Side-chain swaps in a minibinder against cysteine-rich DPF motif domain-containing protein 1

A binder at this site has to cover nonpolar side chains spread over loops, short strands and a helix, while accommodating the backbone groups and charges among them. The target was cysteine-rich DPF motif domain-containing protein 1 from Apocrita, possibly a single domain of it, and the binder was a helical protein of 78 residues. All structures and effects on binding were computed, and none was measured.

Target sequence: MENNKDDKRDVGGNFECSSCKLYEKFDYKGTKPPFARNILFLEDCYVMKDPFSLPNRGEVLVIGGDCSICNKQICSNCSIFYAKRFCNECLTNNVDKFPVQLITKIINTN

Starting binder: NKYNKSERQMVKEILEEIELIMEIDPNTLSDDAKKELENMIEMLESGLVSEEVIQQLAKEFLEFMKENLPDIYDMPFQ

Modelled complex:
């Protein structure tokens, strides 16, 4: 009868990186996964349970997050976290808003 | 090492971000801000802080980033 507006955060989903097209199913999106309650992420992350971990002491596998500029899903390899997560495309399109050393680091690693 | 796996993961994430901040923009941080980061590094690397203290340090580090990297942290939507 009554819809809980938080139900979608308890249900996993499909992740697709907007850059490299990595496709994964995630178990949780947020900062405090219920299957690893002792973790607090610095941002909302798309996470999977680590299948080799005990339930209440387990690590999680972080797939990625959302780009803070374009809001698209982006995997950890196609983005950088510097206070917030930014995809490489948005960093290079907004170079004037970032320290030049950060931009240089991204160009040199790619 | 006295940290369990999830504590090590959280500590590693915080330490890597601190190191990146200090590498990328050392001249915009005040001496007090640098000392605050160095104290966080020392506490986290000790392996002696409880899970609850690690979570509190994560919250303090989020506030640190809001205060010391406002141009990045508060970047407006396009």
């Amino acid at each position: 009868m009554e819809n809980n507006k938080d139900d979608k955060r308890d249900v996993g989903g499909n992740f697709e990186c907007s850059s490299c097209k990595l496709y994964e199913k995630f178990d949780y999106k947020g900062t405090k996964p219920p299957f690893a309650r002792n973790i607090l992420f610095l941002e909302d992350c798309y996470v999977m349970k680590d299948p080799f971990s005990l339930p209440n002491r387990g690590e999680v596998l972080v797939i990625g997050g959302d780009c803070s500029i374009c809001n698209k899903q982006i995997c950890s390899n196609c983005s950088i976290f510097y206070a917030k997560r930014f995809c490489n495309e948005c960093l290079t399109n907004n170079v004037d808003k970032f320290p030049v050393q950060l931009i240089t680091k991204i160009i040199n690693t790619n | 090492n006295k940290y369990n796996k999830s504590e090590r993961q959280m500590v590693k994430e915080i330490l890597e971000e601190i190191e990146l901040i200090m590498e990328i923009d050392p001249n915009t941080l005040s001496d007090d801000a640098k000392k605050e980061l160095e104290n966080m590094i020392e506490m986290l690397e000790s392996g002696l802080v409880s899970e609850e203290v690690i979570q509190q340090l994560a919250k303090e580090f989020l506030e640190f980033m809001k205060e010391n990297l406002p141009d990045i942290y508060d970047m407006p939507f396009q």

The binder's first helix ran from target N38 and I39 past F81 and Y82 to K105. Its third helix faced target L40 and L42, and its fourth lay against Y82, F86 and F98. Each step applied swaps to the working design, the best binder up to that point.

In step 1, I21V+F61L+Q78E appeared to weaken predicted binding. In the first helix, V21 still rested on target Y82, but L61 in the third no longer held target L42 as the phenylalanine had. At the binder's tail, E78 lost a marginal contact with target K97. Reduced packing may have contributed, although no single swap could be blamed.

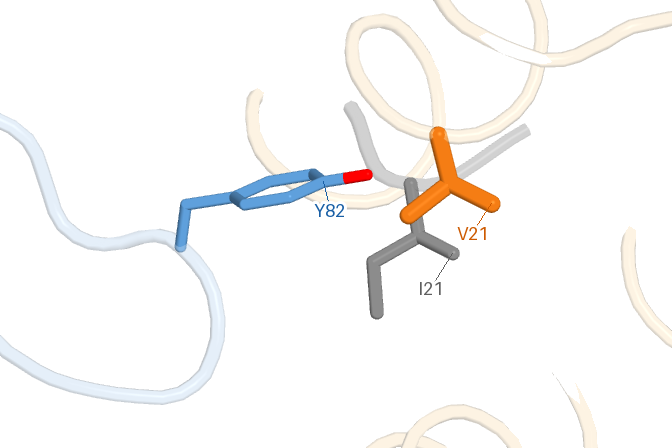
Binder I21V beside target Y82, with the old side chain gray, the new one orange and target residues blue. Only one of the repeated predictions is pictured each time, with dashes for its possible hydrogen bonds; the text counts only contacts that most of the models share.

In step 2, E23W+Y73Q gave a variant predicted to bind far less tightly. Binder E23 had formed a salt bridge with target K105, while Y73, in the fourth helix, had lain against target K84 and hydrogen-bonded to it through the backbone. The variant could not be placed reliably on the target, so its contacts offered no explanation.

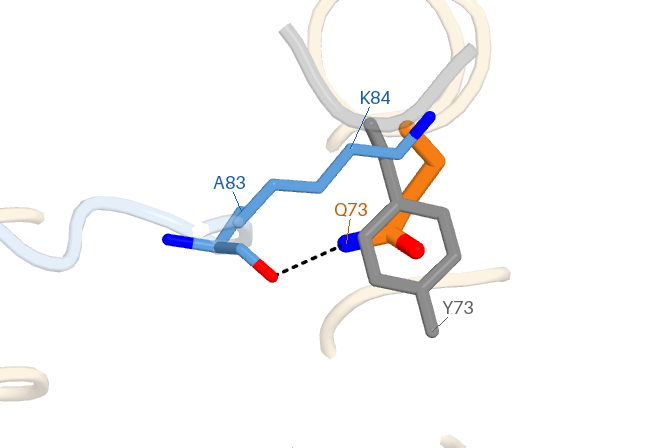
Binder Y73Q with target A83 and K84.

Step 3, E51L+K59A+L62M, ranked below the working design in predicted binding. All three positions lay in the third helix. L51 and M62 kept their contacts with target N38 and L42, respectively, whereas A59 fell short of target L40. The long nonpolar stem of the lysine may have been useful cover for that leucine, but its removal was not tested alone.

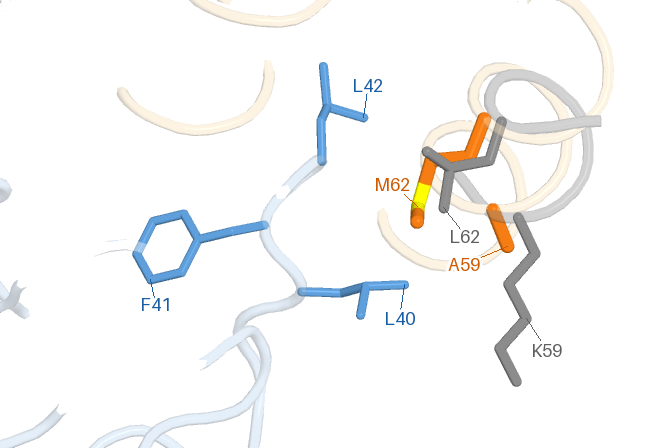
Binder L62M and K59A with target L40, F41 and L42.

With I72F in step 4, the target was expected to find the binder a looser partner. Binder I72 had nestled among target Y82, A83, F86 and F98. The phenylalanine kept the aromatic neighbors but lost A83. Binder Y73 exchanged its hydrogen bond to target K84 for one to A83, and binder Q55 lost its bond to the target N38 backbone. Despite new contacts elsewhere, the larger ring seemed to fit poorly and shift the binder.

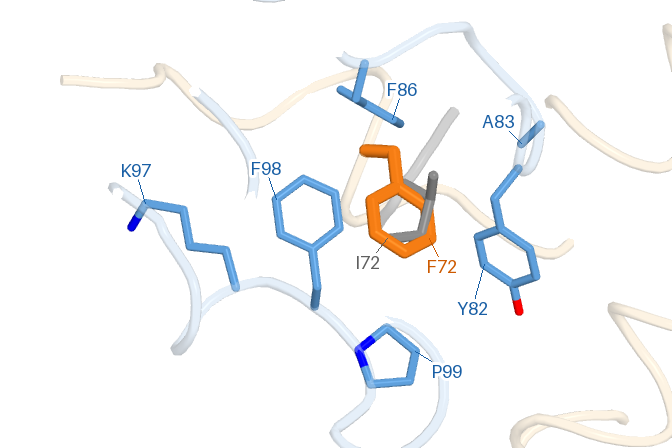
Binder I72F among target Y82, A83, F86 and F98.

In step 5, E13Q appeared to strengthen predicted binding. The glutamate, in the first helix, had made no lasting contact. Glutamine lay against target F41 and L42 and hydrogen-bonded to the L42 backbone, while binder K5 and Q9 gained contacts with target G58 and E59. A neutral amide is easier to bury than a carboxylate and can donate hydrogen bonds, which probably suited this nonpolar loop. The swap was carried forward.

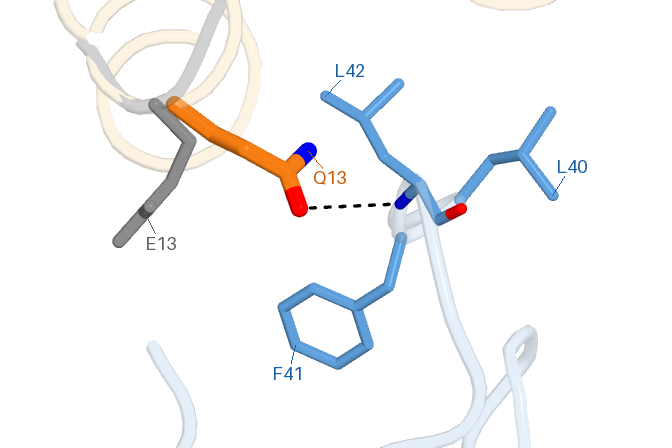
Binder E13Q beside target L40, F41 and L42.

In step 6, L62I+Y73S produced a binder predicted to hold the target far less tightly. Binder I62 still touched target L42. S73 retained the backbone hydrogen bond to target K84 but no longer packed against it, and binder L69 lost target A83. Either the very short serine or the altered branching at position 62 could have been responsible.

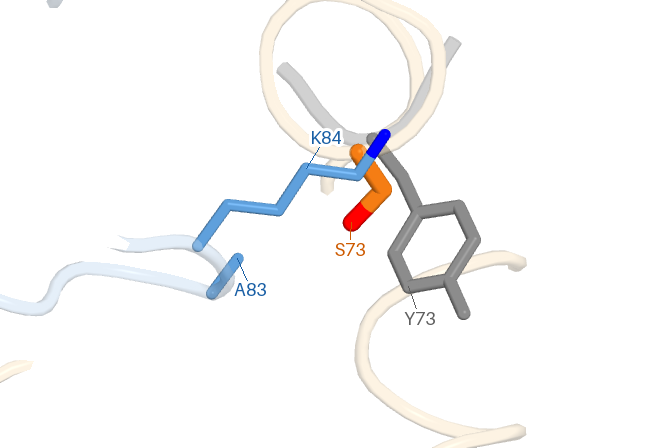
Binder Y73S with target A83 and K84.

Step 7, Q9V+A58V, ranked above the working design in predicted binding. Binder Q9 had touched target E59 and V60 and bonded to the V60 backbone; valine instead settled on target I39 and F41. In the third helix, V58 made firm contact with target L40, which alanine had only grazed. Binder K5 also gained a salt bridge to target E59, and Q13 a hydrogen bond to the target L40 backbone. Better nonpolar coverage of the loop plausibly outweighed the lost bond, and both swaps were kept.

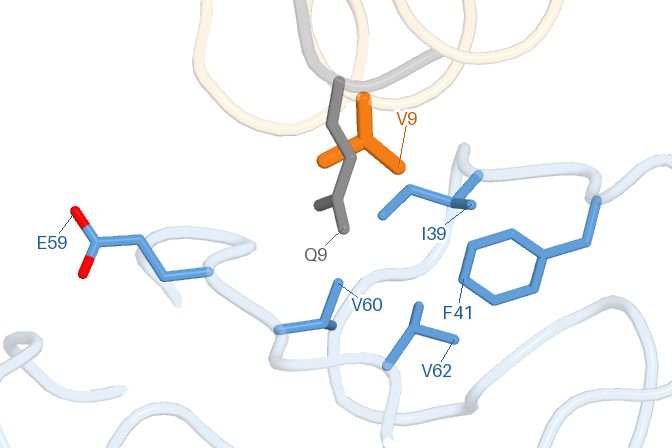
Binder Q9V with target I39, F41, E59 and V60.

With E23D in step 8, the target was expected to find an essentially unchanged partner. Aspartate, though one carbon shorter, preserved the salt bridge to target K105, suggesting that the exact reach of the acid mattered little. The working design kept E23.

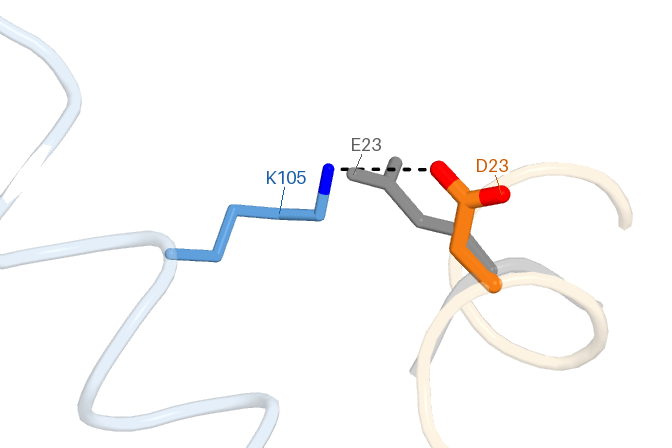
Binder E23D with target K105.

In step 9, K5P+S6E+E51A appeared to make predicted binding stronger. Near the start of the first helix, where proline is readily accommodated, P5 stayed against target E59 without the salt bridge. S6 had touched only target I39, whereas E6 also reached A36 and N38 and hydrogen-bonded to both the side chain and backbone of N38. A51 gave up the glutamate's bond to target N38 but remained in contact. Binder M10, Q55 and V58 gained packing on the same loop. The acid may have been better placed at position 6 than at 51, though the swaps were not separated. All three entered the working design.

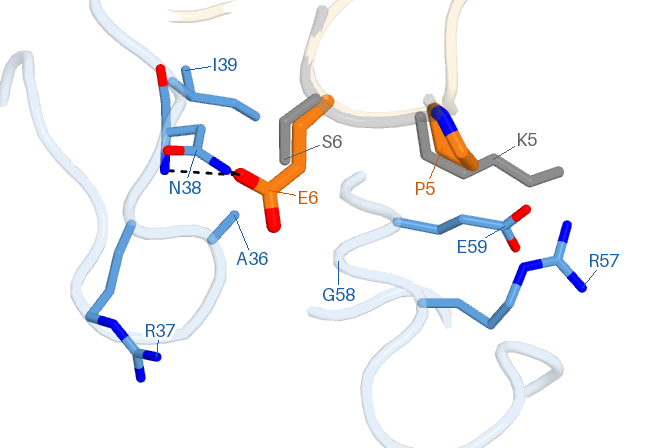
Binder S6E and K5P with target A36, N38, I39 and E59.

In step 10, L20G left the binder with much weaker predicted binding. Leucine had spanned target I80, Y82 and K105, and glycine touched none of them steadily. Binder Q13 and E17 also lost hydrogen bonds to the backbone of target L40 and A83. The swap probably left a cavity at the interface and may have loosened the first helix, since glycine favors helices poorly.

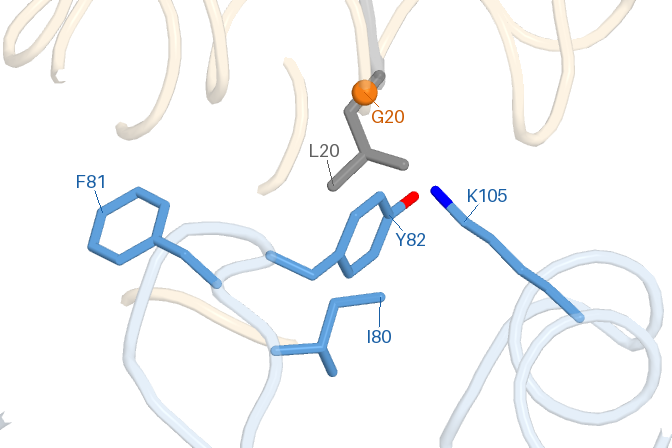
Binder L20G with target I80, Y82 and K105.

Step 11, N27D+F61L+F77N, ranked about level with the working design in predicted binding and was not adopted. Loop position 27 stayed clear of the target, and this time L61 retained target L42. Binder F77 had lain on target I69, F86 and K97, while asparagine only brushed S68. The tail's aromatic contacts thus seemed dispensable, perhaps partly because binder M75 picked up target I69.

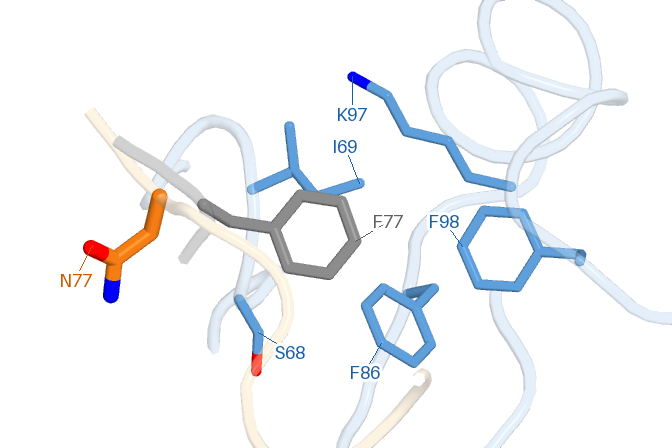
Binder F77N with target S68, I69, F86 and K97.

With E17V+Y73Q in step 12, the target was expected to hold the binder about as well as before, and the working design stood. V17 stayed on target F81 but lost the glutamate's hydrogen bond to the A83 backbone. Q73 gave up packing on target A83 and K84 while keeping the backbone bond to K84, which needs no particular side chain. This tolerance of Y73Q cast suspicion on E23W in step 2, although the surrounding sequence had since changed.

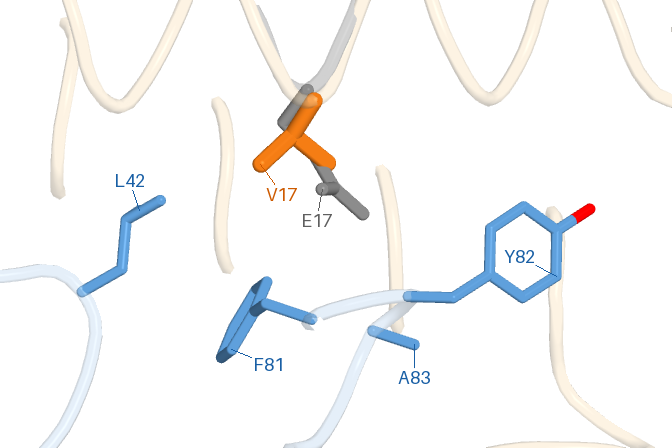
Binder E17V with target F81 and A83.

In step 13, I24V appeared to leave predicted binding about the same. Like isoleucine, valine contacted target Y82, P99, Q101 and L102 from the end of the first helix. A smaller branched side chain apparently sufficed, and I24 was retained.

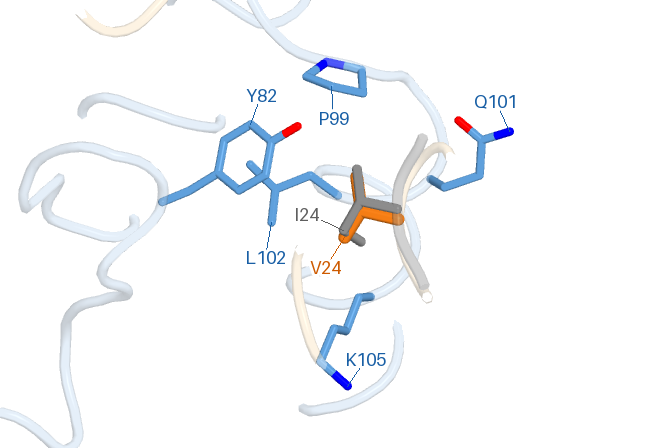
Binder I24V among target Y82, P99, Q101 and L102.

In step 14, E17A+F61L+P76G yielded a variant predicted to bind about as tightly as the working design, which again stood. Binder A17 still touched target F81, L61 remained on target L42, and G76 in the tail grazed target S68, where proline had made no stable contact. For a second time, losing the bond from binder position 17 to target A83 carried no evident net cost.

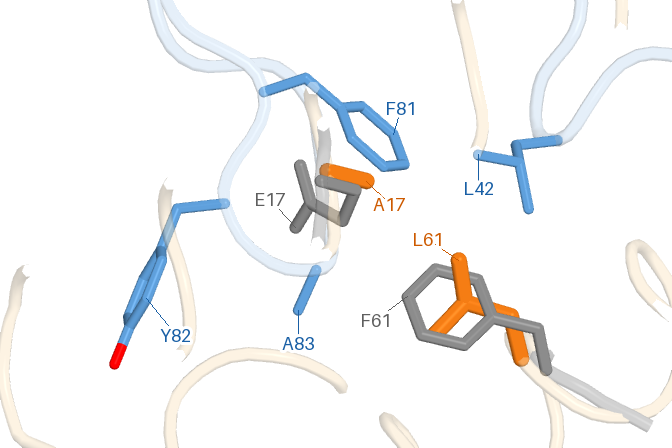
Binder E17A and F61L with target L42, F81 and A83.

Step 15, E23Y+I72G, ranked far below the working design in predicted binding. Binder Y23 touched target Q101 in place of the salt bridge to K105. G72 lost all of the isoleucine's packing on target Y82, A83, F86 and F98, and the neighboring binder Y73 lost its bond to target K84. An emptied pocket and a lost charge pair were both plausible causes.

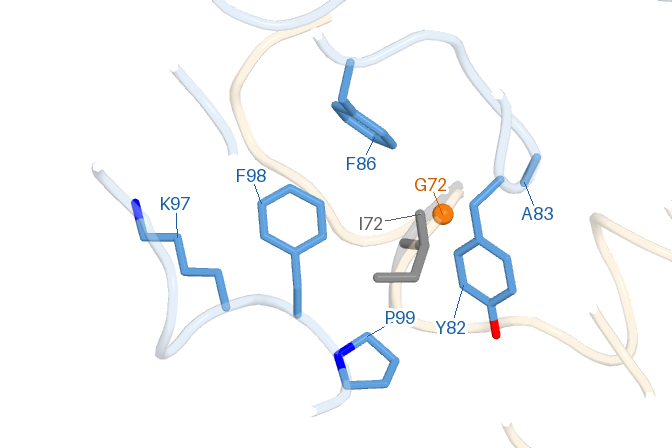
Binder I72G with target Y82, A83, F86 and F98.

With K59L in step 16, the target was expected to find the binder neither tighter nor looser. Leucine covered target L40 as lysine had, although binder V58 lost target L42. This was consistent with position 59 contributing through its carbon chain rather than its charge. The swap was not kept.

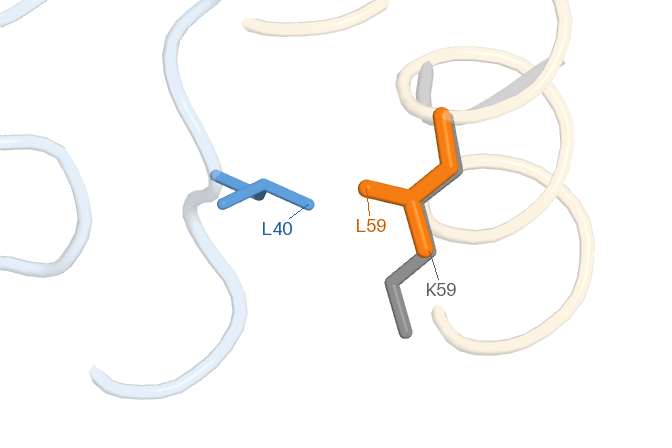
Binder K59L against target L40.

The best design overall was that of step 9, carrying K5P+S6E+Q9V+E13Q+E51A+A58V. Its predicted binding was far better than that of the starting binder, and its interface was modelled with confidence.

Final binder: NKYNPEERVMVKQILEEIELIMEIDPNTLSDDAKKELENMIEMLESGLVSAEVIQQLVKEFLEFMKENLPDIYDMPFQ

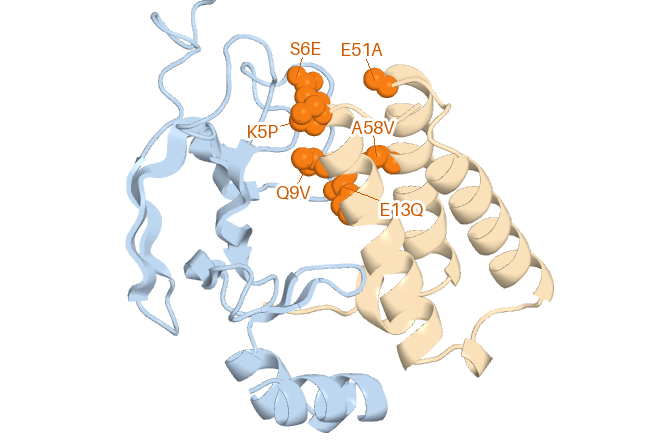
The final complex, with the target pale blue, the binder pale orange and side chains that differ from the start as orange spheres.

The predictions favored close coverage of the target loop from A36 to L42, where the gains were concentrated. The clearest preference was for a neutral amide over an acid at binder position 13, bonding to the loop backbone. Valines at binder 9 and 58 against target I39, F41 and L40 were favored as a pair, and E6 beside target N38 together with P5 and A51. Around target Y82, the predictions favored aliphatic side chains of moderate size: leucine at binder 20, isoleucine or valine at 24, and isoleucine at 72. They also supported an acid at binder 23 facing target K105, and either lysine or leucine at 59. Binder positions 17, 61 and 77 appeared more forgiving. The changes to avoid were glycine at binder 20 and phenylalanine at 72 and, on the weaker evidence of combined swaps, glycine at 72, aromatic residues at 23, alanine at 59, serine at 73 and replacement of L62.